User: The target is a bacterial DsrE family protein: MRHLSPLIALALLAPAAGAQQRSQSGPIIHSTGAVYALPSPDFETARDQEYKVAFEIGSASPSPDRLNVSLNTVARYLNMHAQAGVPTDQIHAAVVVHGTAGWEMLDDDAYRERPGVENPNSELIRELVASGAQVILCGQTAAGRGIPTDRLADGVQLSLSAMTAFLVLQEEGYRVNPW

The starting binder is a nanobody, numbered sequentially along its chain: EVQLVESGGGLVQPGGSLRLSCAASGRISSFVTIAWYRQAPGKGRELVAGILSNGFKKYADSVKGRFTISRDNAKNTLYLQMNSLRPEDTAVYYCVAARERKRVRKFSDEDAMDYWGQGTLVTVSS

Structure prediction before any mutation:
């Protein structure tokens, strides 16, 4: 006499495959910007609020072949609010670039001419621009350092200065975080 | 499914003006790139002007200062104001768009454009 199919399941031998507590990229920036899930923070993340942040980046990555971690922070900002359920059209970022970071705004061909490697930030800049983020290079930095403004990555915008860009952005409701 | 429909083409004298419109069936604000391309008789397609999601605008050198691209998200419409028209501006003008969020190619990479209108003819002739 028999009773049950061995429903078996076996199924569960499973997921030895890299299942772990890890951060995840997306849904706005995919190449980087990984964040950890935090399903119930006590300090509420309002989902019906407009989020507008302007980031300042003044220093290039320590190595010419490594992503600028400050750009990654912008990607994480976009992703973490989207993952928390804030509608994407309510999440706004601006990045104001000056100082040595200005060289990282070049397209790949122009960037390669100096350090001999492709711009490690190219895909992230492309994704930031595609998300609607303002990516702004200080015109004083470009002029003073000799950065060729006709060879910037597509979507990078030249401003009179970083100071000017922050003033304009703040008039548009962007907050300047202490990050 | 996205459809792009151009209008406003026609015959105009050198030095004249035209305004092209492109009506989109989907939300125009969801495109990472929306642009005007043109193709003159016997030539390849070339970028005229484009807008990225962040509002960055780019113009071909040959039209810079004469043409102005704009969009109206509420009306789902892309515009090209063409001033000081020249015989070499004679072409079929296409409205084009790309939606892919993971990757955005250069404006001039026509292979990156997912959607193309049927085109509107602009003839600049005395």
């Amino acid at each position: 006499m028999r009773h049950l199919s061995p429903l078996i399941a076996l199924a569960l031998l499973a997921p030895a495959a890299g299942a772990q507590q890890r951060s995840q990229s997306g849904p706005i920036i995919h190449s980087t910007g990984a964040v950890y899930a935090l399903p119930s923070p006590d300090f509420e993340t309002a989902r019906d609020q407009e989020y507008k942040v302007a980031f300042e980046i003044g220093s290039a990555s320590p190595s010419p072949d490594r992503l600028n971690v400050s750009l990654n922070t912008v990607a994480r900002y976009l992703n973490m609010h989207a993952q928390a359920g804030v509608p994407t059209d309510q999440i706004h970022a601006a990045v104001v670039v000056h100082g040595t970071a200005g060289w990282e705004m070049l397209d790949d061909d122009a960037y390669r001419e100096r350090p001999g490697v492709e711009n490690p930030n190219s895909e992230l800049i492309r994704e930031l621009v595609a998300s609607g983020a303002q990516v702004i290079l200080c015109g004083q930095t470009a002029a003073g350092r000799g950065i060729p403004t006709d060879r910037l990555a597509d979507g990078v915008q030249l401003s009179l200065s970083a100071m000017t860009a922050f003033l304009v952005l703040q008039e548009e409701g962007y907050r300047v975080n202490p990050w | 499914e996205v459809q792009l429909v151009e209008s406003g083409g026609g015959l105009v004298q050198p030095g004249g003006s035209l305004r092209l419109s492109c009506a989109a069936s989907g939300r125009i604000s969801s495109f990472v790139t929306i642009a005007w391309y043109r193709q003159a008789p016997g030539k390849g397609r070339e970028l005229v002007a484009g807008i990225l999601s962040n509002g960055f605008k780019k113009y071909a050198d040959s039209v810079k200062g004469r043409f102005t691209i704009s969009r109206d998200n509420a009306k789902n419409t892309l515009y090209l104001q063409m001033n000081s028209l020249r015989p070499e501006d004679t072409a079929v003008y296409y409205c084009v768009a790309a939606r892919e969020r993971k990757r955005v190619r250069k404006f001039s990479d026509e292979d990156a454009m997912d959607y193309w209108g049927q085109g509107t003819l602009v003839t600049v002739s005395s």

Where do they meet?

Advisor: The site combines a helical face of the target, around Arg126 to Ala130, with loop and strand residues at Gly132 to Val135 and Asp154 to Gln157. The nanobody's CDR2 loop supplies most of the starting contacts. All structures and binding effects here come from computation rather than measurement. Each trial is compared with the parent sequence, meaning the best design so far.

User: What happens with S53Y and F56N?

Advisor: In CDR2, Ser53 touches target Ala130 and hydrogen-bonds to its backbone, while Phe56 lies against target Gly155, Val156 and Gln157. The pair is predicted to weaken binding and is dropped. No reliable pose emerges. Crowding at 53 or lost aromatic packing at 56 could be responsible.

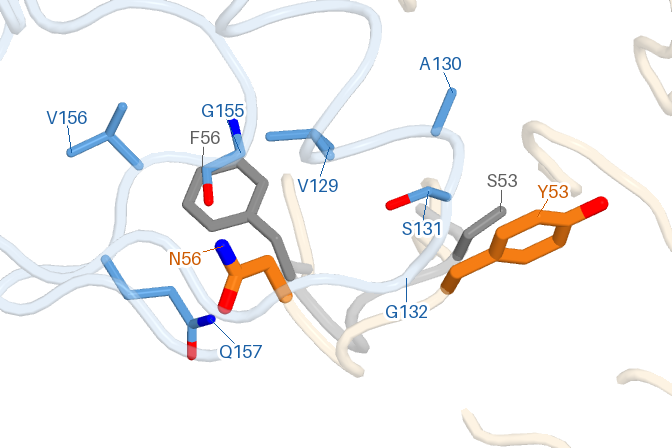
S53Y and F56N overlaid on the parent pose near target Ala130 and Val156, with old side chains gray, new ones orange and target residues blue. In every panel, a dashed line is a polar contact in that particular model; a bond that most other predictions lack is treated as absent in the text.

User: And F107N?

Advisor: Phe107, in CDR3, only grazes target Asp154. The variant underperforms in silico, so the parent sequence stays. Its placement is uncertain, and that faint original contact does not explain the loss.

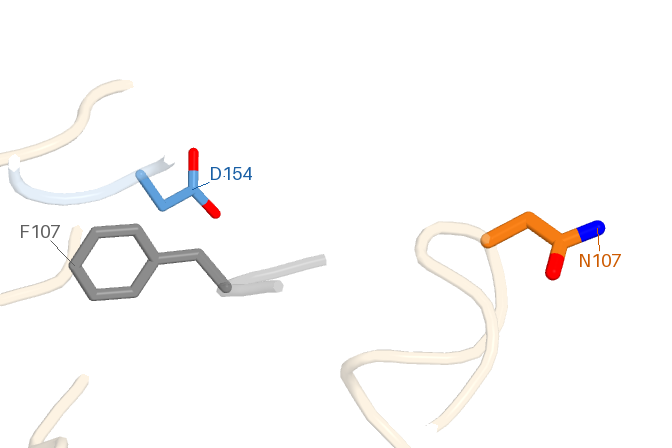
F107N overlaid on the parent pose beside target Asp154.

User: What about V104I?

Advisor: Val104 of CDR3 rests against target Arg126. Predicted binding is about the same, and valine stays. There is no dependable pose, though the similarity of these branched hydrophobic residues may explain the tie.

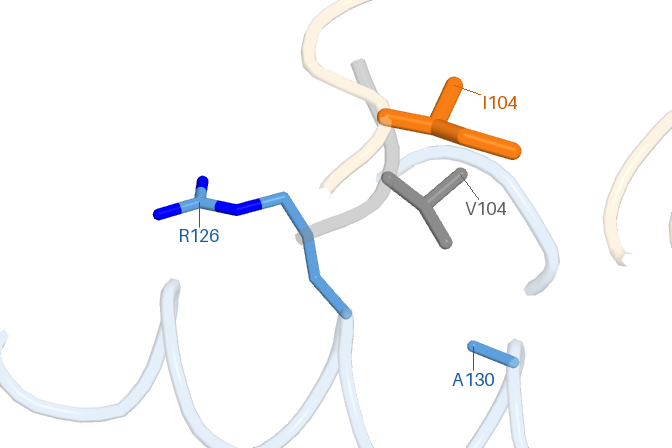
V104I near target Arg126 and Ala130.

User: How does R101Y fare?

Advisor: Arg101 in CDR3 makes only glancing contact with target Glu127 and Ala130. The replacement is predicted to strengthen binding and enters the parent sequence. Tyr101 hydrogen-bonds to target Arg126 and packs against Arg126, Glu127 and Ala130. Binder Phe107 also settles onto target Arg126, Val129 and Ala130. The tyrosine ring probably covers the helix better than a flexible, positive side chain close to a target arginine.

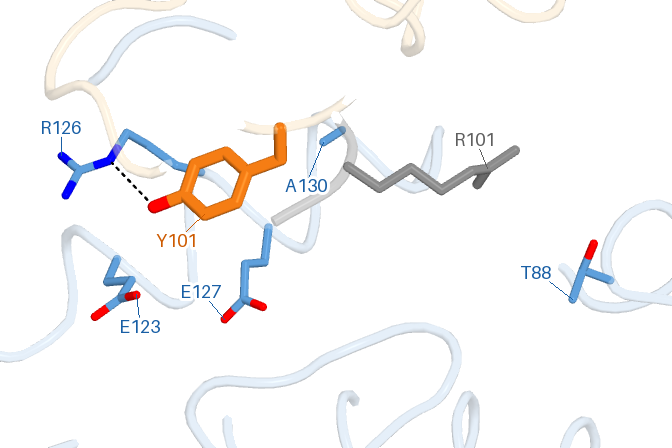
R101Y beside target Arg126, Glu127 and Ala130.

User: What do N54E and F107T do together?

Advisor: Asn54 in CDR2 touches target Val129 and Gly132, hydrogen-bonds to the backbone of Ala133 and Gly155, and bonds through its own backbone to Gln134. Binder Phe107 contacts the target helix and Asp154. This is a far poorer predicted binder and is set aside. Without a trustworthy pose, disrupted hydrogen bonds and lost ring packing are both only plausible causes.

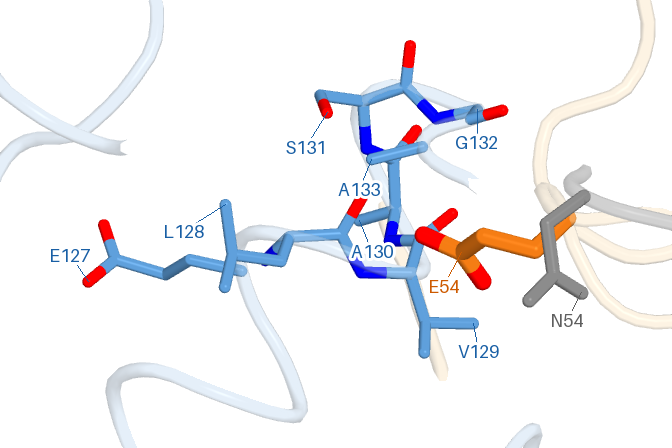
N54E overlaid on the parent pose near target Val129, Gly132 and Ala133.

User: And S108F?

Advisor: Ser108 in CDR3 just brushes target Asp154. The variant outperforms the parent sequence by a wide margin in silico and takes its place. Phe108 packs against that aspartate, as binder Phe56 now does too. The rings may form a snug enclosure around it, which suggests that even a charged residue offers useful packing surface.

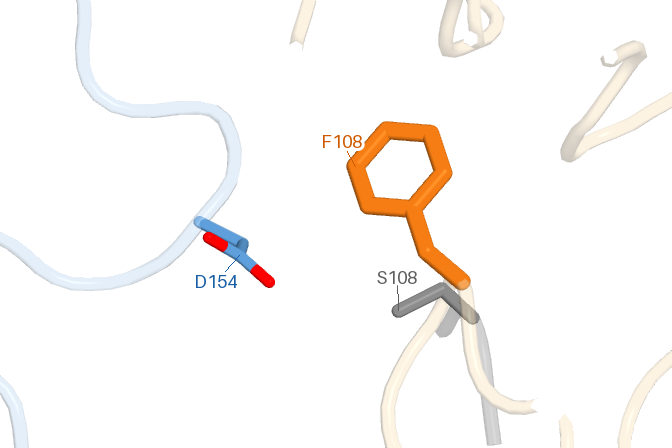
S108F beside target Asp154.

User: What about R103M with F107I?

Advisor: In CDR3, Arg103 leans on target Glu123, and Phe107 covers target Arg126, Val129 and Ala130. These replacements are predicted to weaken binding greatly, and neither is kept. The pose is unresolved. Isoleucine may be a poor substitute for a broad ring, but its effect cannot be separated from methionine's.

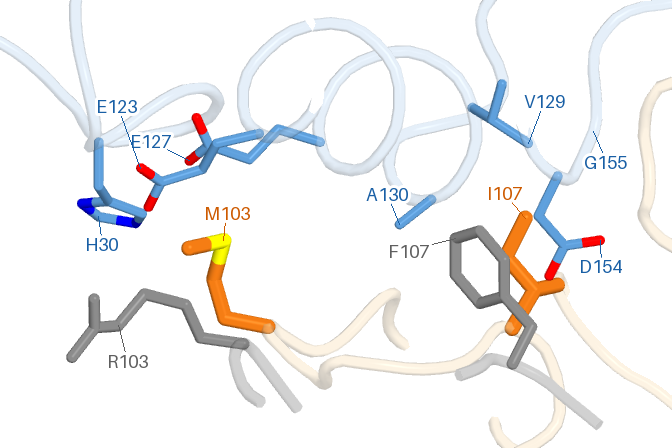
R103M and F107I with target Glu123, Val129 and Ala130.

User: How do N54Q and Y101L compare?

Advisor: Binder Asn54 bonds to the target's loop backbones, and binder Tyr101 bonds to target Arg126 while covering the helix. The variant underperforms badly in silico and is dropped. The nanobody shifts: Gln54 touches target Ala130 and Ser131 without the old hydrogen bonds, and Leu101 keeps only packing against target Arg126 and Ala130. Binder Val32 loses target Ala130, and other contacts rearrange. Glutamine may be too long for the backbone network, though leucine could share the blame.

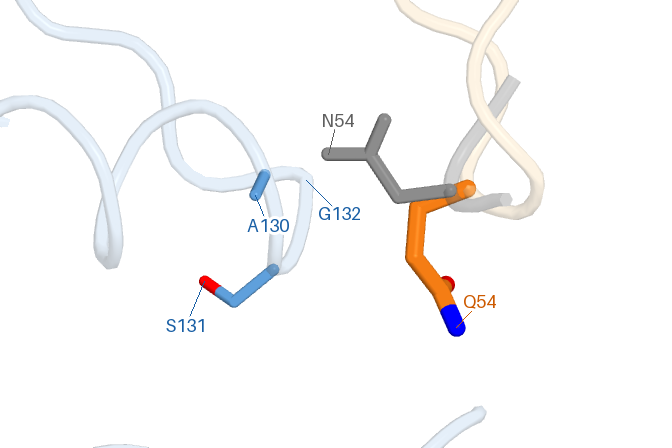
N54Q near target Ala130, Ser131 and Gly132, with the parent binder overlaid on the new pose.

User: What does Y101S do?

Advisor: Binder Tyr101 lies across target Arg126, Glu127 and Ala130. Serine makes a poorer predicted binder, so tyrosine stays. Ser101 still hydrogen-bonds to target Arg126 but loses the packing, suggesting that the bond alone is insufficient. Binder Phe56 also loses target Asp154, which binder Phe107 picks up, and binder Arg103 leaves target Glu123.

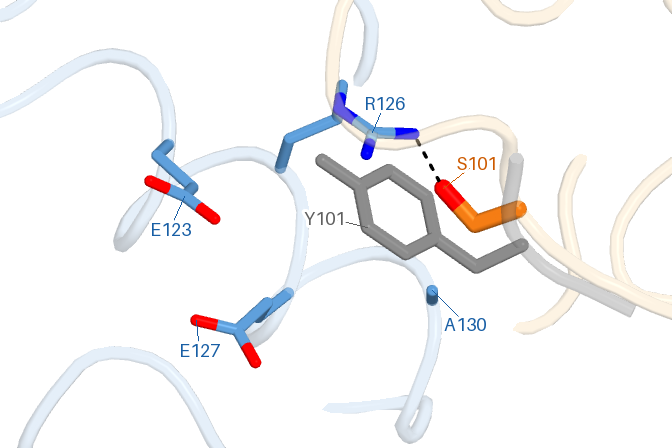
Y101S near target Arg126, Glu127 and Ala130.

User: And Y101T?

Advisor: This removes the same ring from the target helix. It too is predicted to weaken binding and is not kept. Thr101 preserves the bond to target Arg126 without the packing, again pointing to the ring's value. Target Asp154 gains binder Phe107 but loses Phe56 and its salt bridge with binder Lys58.

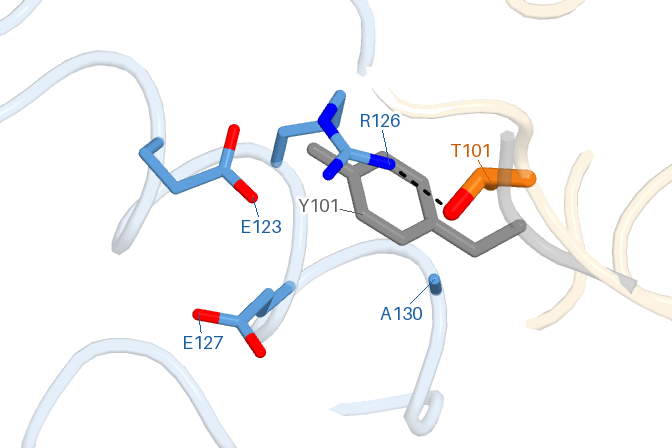
Y101T near target Arg126, Glu127 and Ala130.

User: What happens with V32F and S53G?

Advisor: Val32 in CDR1 touches target Ala130, and binder Ser53 hydrogen-bonds to the backbone of target Val129 and Ala130. The result is a much poorer predicted binder, leaving the parent sequence unchanged. Phe32 still reaches the alanine, but Gly53 makes no lasting contact. Binder Leu52 and Asn54 lose target Val129, and Asn54 loses its bond to target Gln134, although binder Phe107 gains contact with target Asp154. Removing the hydroxyl, adding bulk or both may loosen CDR2.

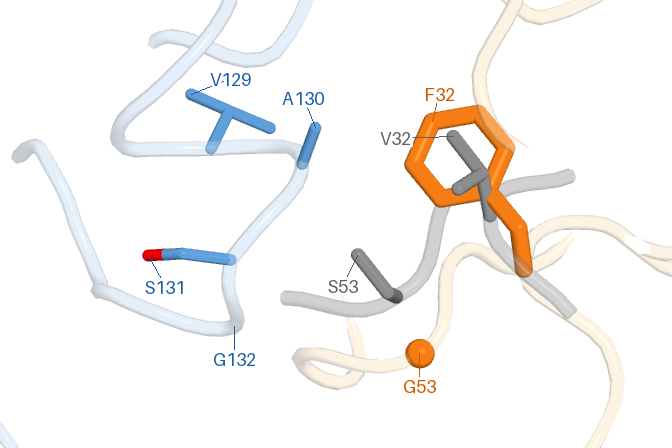
V32F and S53G beside target Val129 and Ala130.

User: What about R103P with V104A?

Advisor: Binder Arg103 rests on target Glu123, while Val104 has no stable target contact in this parent sequence. The pair outperforms in silico, and both are carried forward. Pro103 only skims target Glu123 and Arg126, and Ala104 has no steady partner, so contacts do not explain the gain. Proline might stiffen CDR3 helpfully, but neither replacement is tested alone.

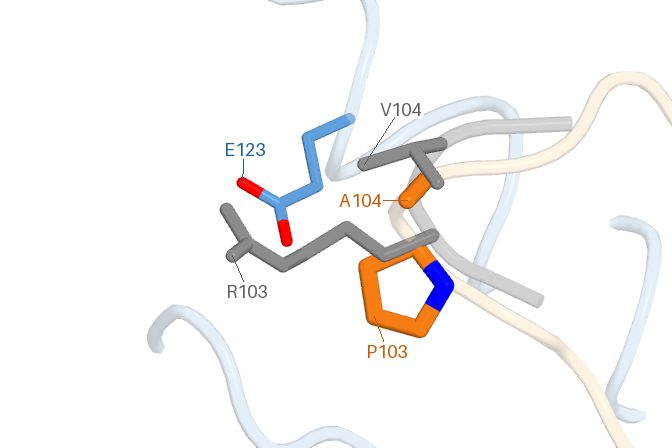
R103P and V104A near target Glu123.

User: How do R27Y and F107K fare?

Advisor: Arg27 in CDR1 has no persistent target contact, whereas binder Phe107 sits on target Arg126, Val129 and Ala130. Together the replacements are predicted to weaken binding sharply and are discarded. No pose is convincing. Lysine is the likelier culprit, since it would bring positive charge to a hydrophobic patch beside an arginine, but this trial does not isolate it.

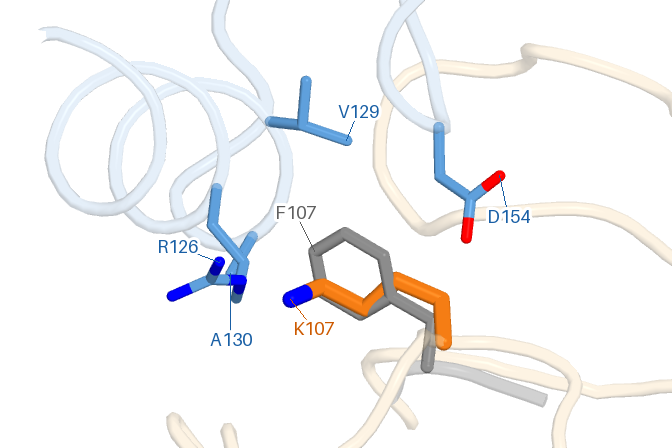
F107K with target Arg126, Val129, Ala130 and Asp154.

User: And N54Y?

Advisor: Binder Asn54 hydrogen-bonds with target Ala133, Gln134 and Gly155. The variant underperforms severely in silico, so asparagine remains. Its placement is uncertain, but a bulky ring probably cannot fit there or reproduce the small amide's bonds.

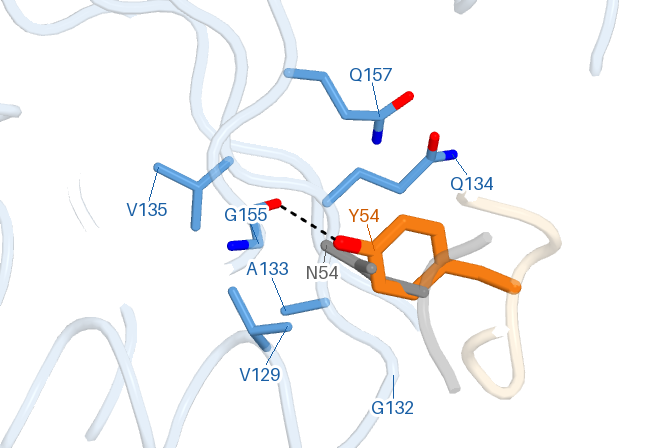
N54Y among target Ala133, Gln134 and Gly155.

User: What do N54F and F108Y do?

Advisor: Binder Asn54 holds that same network, and binder Phe108 presses against target Asp154. This is a far poorer predicted binder and is not adopted. No reliable pose is available. A ring at 54 could account for the loss, as N54Y suggests, leaving the effect of Tyr108 unknown.

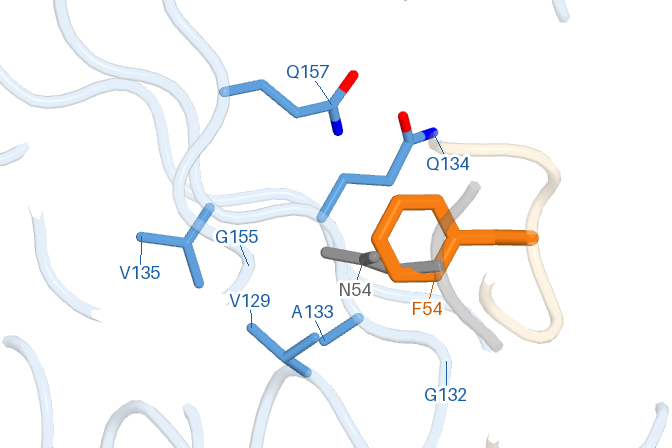
N54F among target Ala133, Gln134 and Gly155.

User: Which design ranks highest overall?

Advisor: The one carrying R101Y, R103P, V104A and S108F is a far better predicted binder than the start, with a confidently modelled interface. Its sequence is: EVQLVESGGGLVQPGGSLRLSCAASGRISSFVTIAWYRQAPGKGRELVAGILSNGFKKYADSVKGRFTISRDNAKNTLYLQMNSLRPEDTAVYYCVAAREYKPARKFFDEDAMDYWGQGTLVTVSS

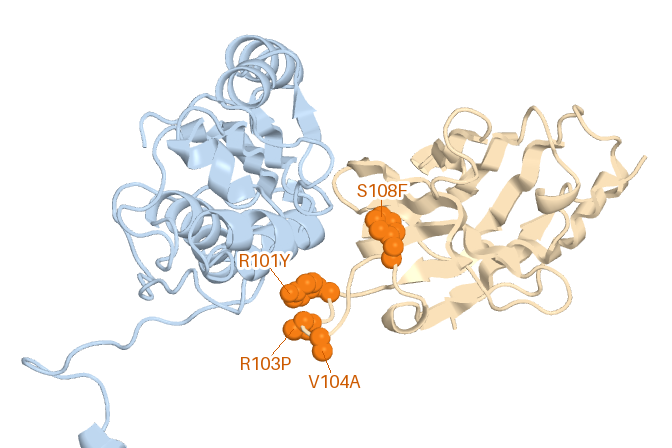
The final complex, with the target pale blue, the binder pale orange and side chains that differ from the start as orange spheres.

User: What does this target want from a binder?

Advisor: The predictions favor small polar side chains that bond to the target's backbone, flanked by aromatic packing. Binder Ser53 and Asn54 supply those bonds, with the clearest evidence for asparagine. On the target helix, binder Tyr101 combines a ring with a hydrogen bond to target Arg126, while binder Phe107, Val32 and Leu52 add hydrophobic contact. Around target Asp154, the favored arrangement has the binder's Phe108 and Phe56 rings and a salt bridge from Lys58. Binder Pro103 and Ala104 are favored as a pair despite little contact.

The predictions argue against longer or aromatic residues at binder position 54, small polar residues at 101, and giving up the ring at 107. Replacing Val32, Ser53 or Phe56 also looks risky, though that evidence comes only from paired replacements.